# Designing a minibinder against a LuxR-type regulator

The target is a LuxR C-terminal-related transcriptional regulator from Streptomycetaceae.

Target sequence: MHQLITHACPECASSPTGSRQGCGGPTDLERELLALLAQGLTDATVAKRLNMSLRTERRMVAELMRRLGASGRFEAGVKAARRRWI

Starting binder sequence: MSLEEKIEKIVDKIVEKFKFDEEQKEQFKKLLTPEFLELAKELVKNGEIEALRAGIAFGGFYEAIFDDEDEEKKQKLQEEIFEAFIELAKQ

Here is the predicted structure of the unmutated complex.
């Protein structure tokens, strides 16, 4: 299983579903998305940069927020930084 | 002055600088929850400046208020919010 892009927990990385339920770090794509958002780019620009639809980008952000246990985007950014995801 | 008065002063400054209409002002104020304010103050007190910047950048303040893709205006808004909360925490 070589889909691990960070120092994520091996048990979460080996999950057949690819679940990120508070264990392990972001994938390469997720980390790239987080880095672009941390630079202050709009969601639309991030989606264009990553060659995905805006709807897909927003869905990824929502999933990352759930994994971080964040109730809002500000808190999500804080938690991502604290965990060194960005 | 009280924390509430300091927050209102910050809101008024940003509303005036960016020319928020009433709907935009309301959307901005909705983001300034007690939970946000306490976390922002904690970050500054602990010296977690990178986390504060990430939170503001990730936080969707621009997207909640504006419908366009003006990257420069987004960055200016984020910087104004950052500076306001750094100043607030110094008091």

Every structure and binding outcome here comes from computational prediction, and none is measured.

## Binder helices 3 and 6

The binder with L39H is predicted to roughly match the starting design, which remains the working design. L39, in helix 3, lies against the target's F74, E75 and V78. Histidine keeps only F74, and the salt bridge from binder E42 to target R82 disappears, while binder A54 gains contact with target G77. The wider reach of leucine appears dispensable here.

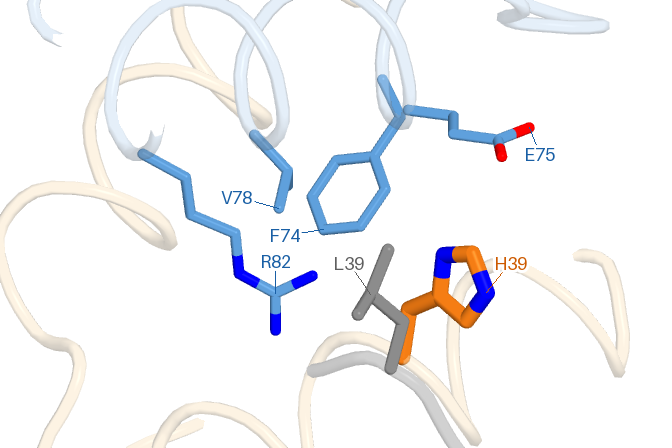
L39H is shown with target F74, E75, V78 and R82, with the old side chain in gray, the new one in orange and target residues in blue. Dashes in these pictures mark polar contacts in a single prediction; some don't hold up in repeat predictions, and the text doesn't count them.

The L43F mutant is modelled as a far worse binder than the working design. L43, also in helix 3, rests on the target's V78. Phenylalanine finds no stable partner, and the bridge to target R82 is lost. The ring is probably too bulky for a site that suits leucine.

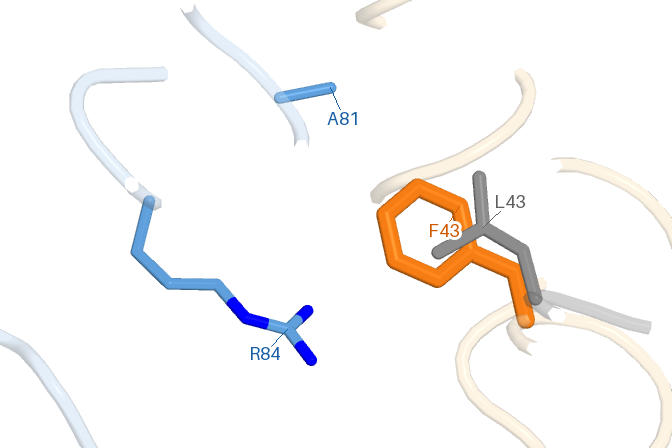
L43F is shown with target A81 and R84, with the old binder superimposed on the new pose.

For Q78N, the predicted outcome is a gain of affinity, and this mutant becomes the working design. Q78, in helix 6, only grazes the target's G40, and the shorter asparagine makes no lasting contact. The contacts do not explain the gain.

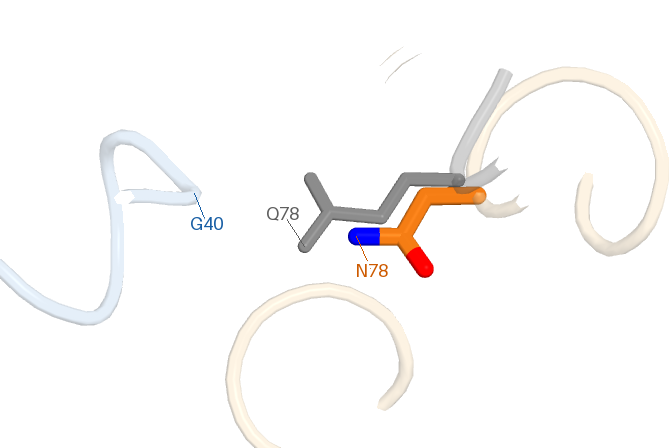
Q78N is shown beside target G40.

Here F36Y/L39A lowers predicted binding and is set aside. In helix 3, tyrosine keeps phenylalanine's contact with the target's F74, but alanine scarcely reaches that ring and gives up target E75 and V78. Binder I56 also loses F74, and the bridge to target R82 opens. Thinner hydrophobic packing is a plausible cause, although neither mutation can be blamed alone.

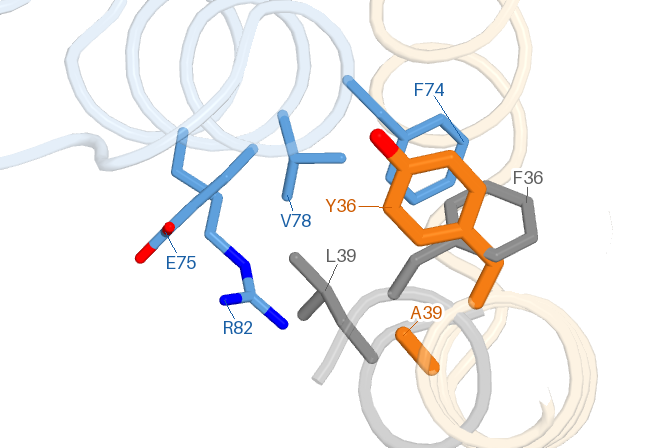
F36Y/L39A is shown with target F74, E75, V78 and R82.

When Q75K is applied, binding should persist about unchanged, so the working design keeps Q75. Glutamine and lysine at this helix 6 position both just brush the target's Q39, which suggests that the added charge has little to act on.

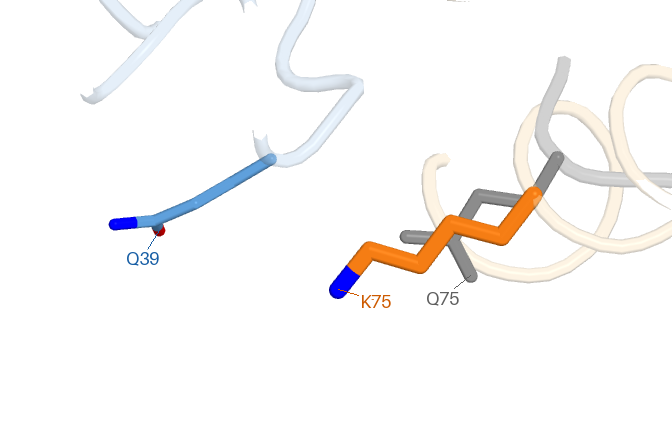
Q75K is shown beside target Q39.

## Binder helix 4

Grafting F58Y onto the working design greatly loosens its predicted grip. F58, in helix 4, sits among the target's L34, L37, A38, G77 and I86 and makes a backbone hydrogen bond with target R73. Tyrosine keeps all of this and adds a hydrogen bond to the backbone of target L34. That bond may not repay the cost of fitting a polar hydroxyl into a hydrophobic pocket.

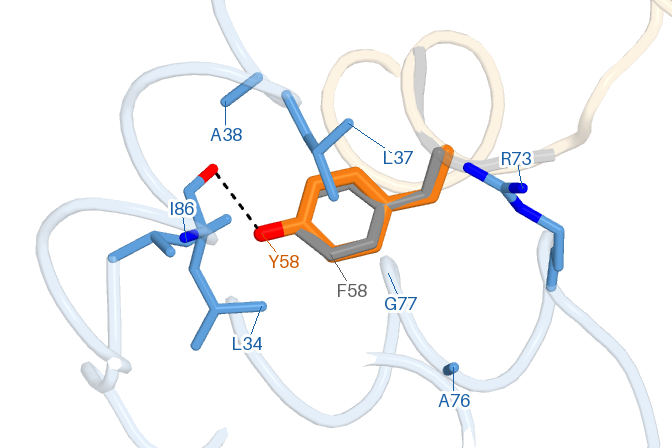
F58Y is shown with target L34, L37, A38, R73, A76, G77 and I86.

The binder with F58L is expected to roughly match the working design, which keeps F58. Leucine no longer reaches the target's L34 and I86, but retains L37, A38, G77 and the backbone bond to R73. In this background, partial filling of the pocket seems sufficient.

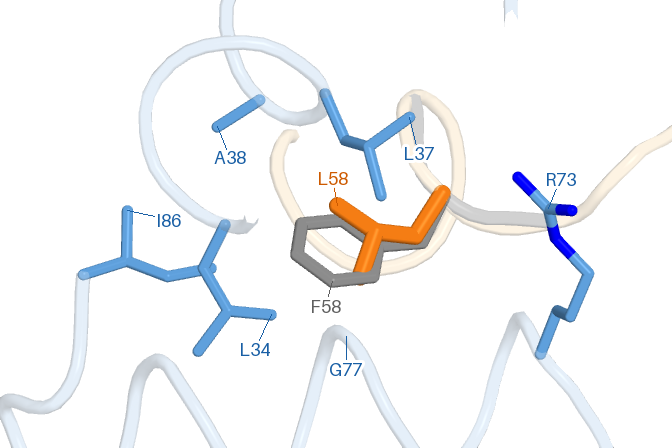
F58L is shown with target L34, L37, A38, R73, G77 and I86.

The I56A mutant is predicted to be a better binder and becomes the working design. I56, in helix 4, presses against the target's F74, whereas alanine only skims it. Binder K74 also comes near the similarly charged R73 of the target. Neither change looks favorable, so any explanation, such as relieved crowding or alanine's preference for helices, is conjecture.

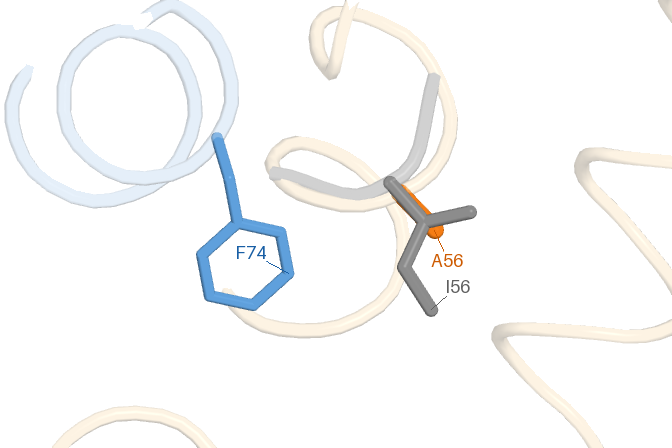
I56A is shown beside target F74.

For F58L, now made alongside A56, the predicted outcome is a large loss of affinity. Leucine gives up the target's L34, A76 and I86. Binder E63 gains a salt bridge to target R58, but binder E71 and K74 lose their hydrogen bonds to the backbone of target T42 and L41, respectively. A mutation tolerated earlier may be costly once its neighbor at 56 has also shrunk.

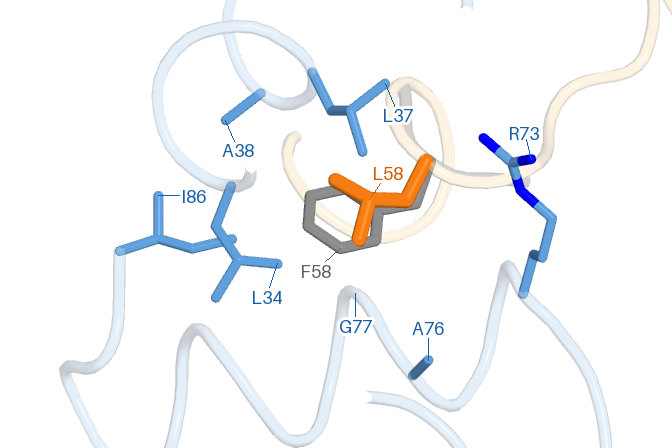
F58L is shown with target L34, L37, A38, R73, A76, G77 and I86.

Here F58L/K74Q sharply lowers modelled binding. Leucine again makes the reduced set of pocket contacts. In helix 6, glutamine removes the positive charge near target R73 and hydrogen bonds to the backbone of target G40 and L41. Because F58L alone fares similarly in this background, the loss need not come from K74Q.

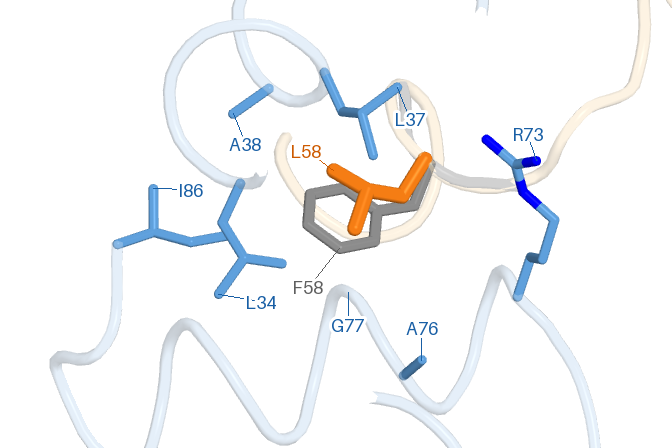
The F58L mutation of F58L/K74Q is shown with target L34, L37, A38, R73, A76, G77 and I86.

When E42A/G59E is applied, binding should weaken greatly, and the working design stands. Alanine in helix 3 removes the salt bridge to target R82. G59, in helix 4, lies at the fringe of target R73 and F74, and glutamate there contacts F74 and hydrogen bonds to its backbone. A charge beside this hydrophobic ring may be costly, but the two mutations' effects cannot be separated.

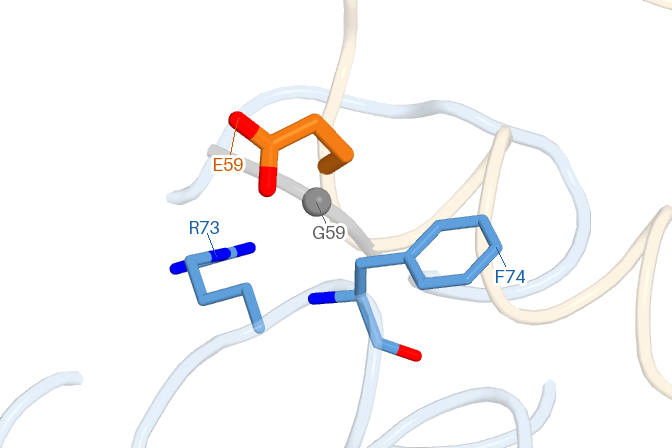
The G59E mutation of E42A/G59E is shown with target R73 and F74.

## The faces around target T42 and G77

Grafting A56V/G59S/K74Q onto the working design improves its predicted grip, and all three mutations are carried forward. Valine and serine remain at the edge of the target's F74. Binder Q74 sheds lysine's charge near target R73 and trades a hydrogen bond with the backbone of target L41 for bonds with the T42 backbone and T45.

Nearby, binder E71 exchanges its bonds to target T42 for a salt bridge to target R49, and binder Q75 hydrogen bonds to target Q39. This rearranged polar network may account for the gain, which comes despite the loss of binder E42's bridge. No single mutation can take the credit.

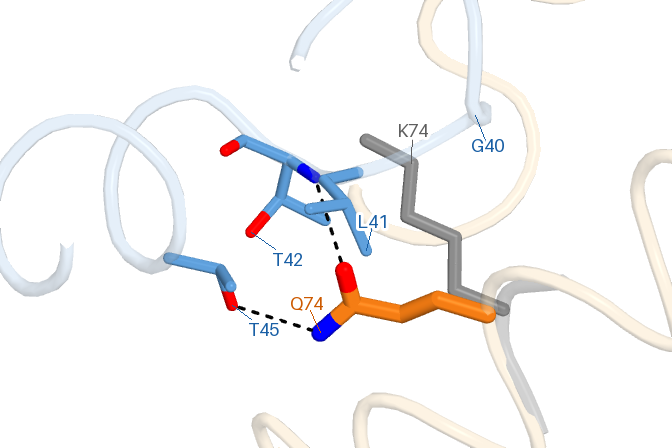
The K74Q mutation of A56V/G59S/K74Q is shown with target G40, L41, T42 and T45, with the old binder superimposed on the new pose.

The binder with E71K is predicted to underperform the working design. E71, in helix 6, lies against the target's L41 and T45 and pairs with its R49. Lysine loses that packing and puts a positive charge beside the arginine, so repulsion is a likely cause. The bridge from binder E42 to target R82 returns but does not make up the difference.

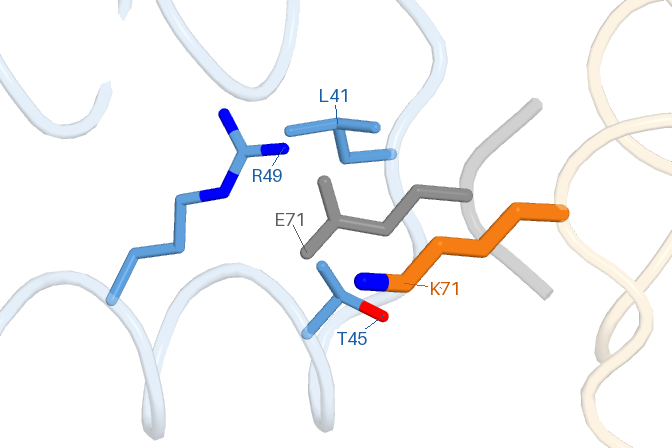
E71K is shown with target L41, T45 and R49.

The L37M/F58L mutant is modelled as a better binder and becomes the working design. Binder position 37, in helix 3, has no steady contact with the target as either leucine or methionine. L58 keeps the target's L37, G77 and the backbone bond to R73, while losing L34, A38 and A76. These contacts do not explain the gain. Methionine or the preceding triple mutation may change how leucine is accommodated.

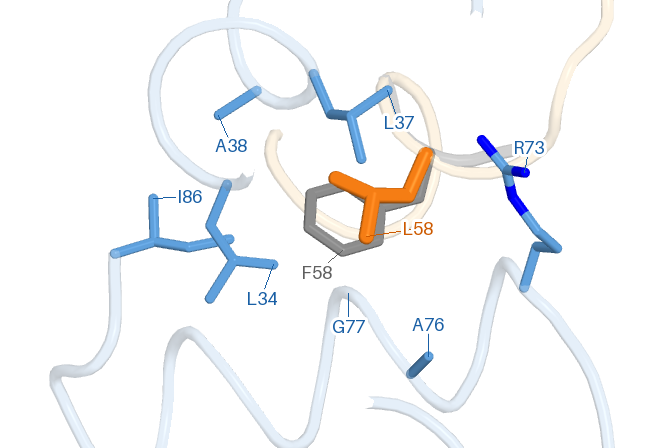
The F58L mutation of L37M/F58L is shown with target L34, L37, A38, R73, A76, G77 and I86.

## Side chains facing target F74, G40 and L37

For F36N, the predicted outcome is a large loss of affinity. Asparagine in helix 3 still touches the target's F74, but a small polar amide is probably a poor substitute for an aromatic partner. Farther away, binder Q74 loses target L41, and binder Q75 loses its hydrogen bond to target Q39.

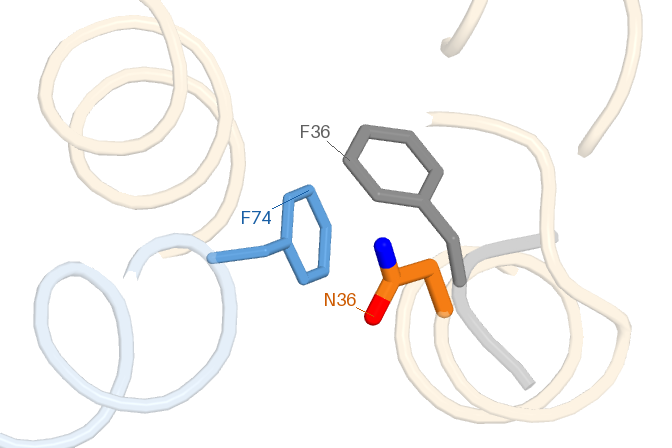
F36N is shown beside target F74.

Here N78F markedly lowers predicted binding. N78, in helix 6, has by now settled against the target's G40. Phenylalanine touches both G40 and Q39, and binder Y62 also gains contact with G40. More contact is not necessarily better: a large nonpolar ring may fit this polar edge poorly.

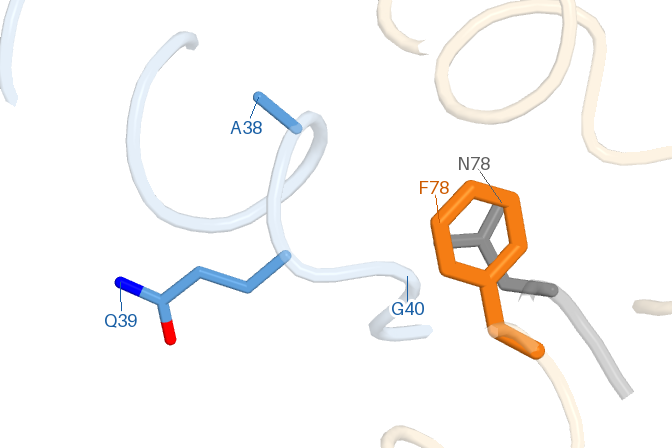
N78F is shown with target A38, Q39 and G40.

When L58I is applied, binding should stay about the same, and L58 is retained. Isoleucine preserves the contacts with target L37 and G77 and the backbone bond to R73. In this background, the pocket seems to accept either isomer.

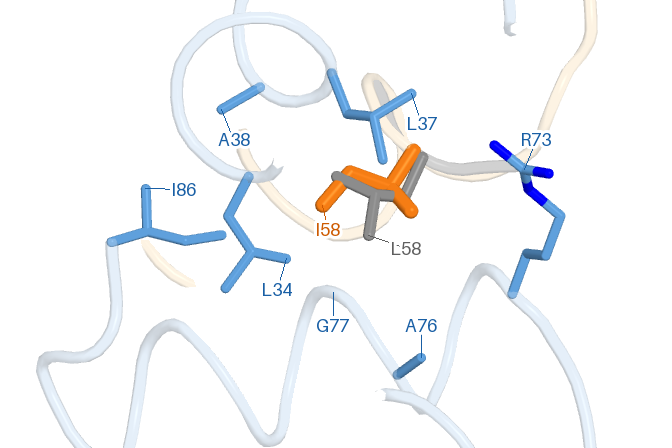
L58I is shown with target L34, L37, A38, R73, A76, G77 and I86.

## The assembled interface

The best design overall carries L37M/I56V/F58L/G59S/K74Q/Q78N. It is predicted to bind far better than the starting design, and its interface is modelled with confidence.

Final binder sequence: MSLEEKIEKIVDKIVEKFKFDEEQKEQFKKLLTPEFMELAKELVKNGEIEALRAGVALSGFYEAIFDDEDEEKQQKLNEEIFEAFIELAKQ

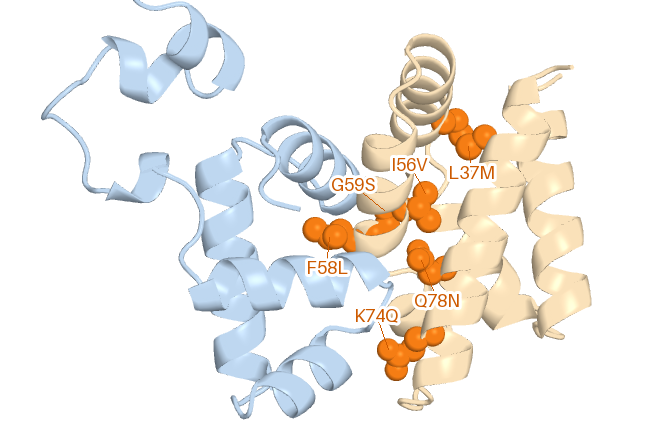
The final complex is shown with the target in pale blue, the binder in pale orange and side chains that differ from the start as orange spheres.

## What this target wants

The predictions favor hydrophobic cover for the target's F74 and V78, supplied by binder F36, L39, L43, A51 and L52. They favor an aromatic ring over asparagine at binder position 36, and leucine over phenylalanine at 43. Position 58 suits a nonpolar side chain against target L37 and G77, with its backbone bonded to R73. Whether phenylalanine or a smaller aliphatic residue serves there depends on the rest of the binder. Small residues suit binder positions 56 and 59.

On the polar face, the predictions favor binder E71 opposite target R49, with Q74 and Q75 hydrogen bonding to target T42, T45 and Q39, and a compact asparagine at binder position 78. The final model also pairs binder E48 with target R82 and binder E63 with target R58, though neither pairing is tested by mutation.

The predictions disfavor tyrosine at binder position 58, lysine at 71, phenylalanine at 78 and, less certainly, glutamate at 59. Since added contacts sometimes accompany weaker predicted binding, each mutation is best judged in the design that will carry it.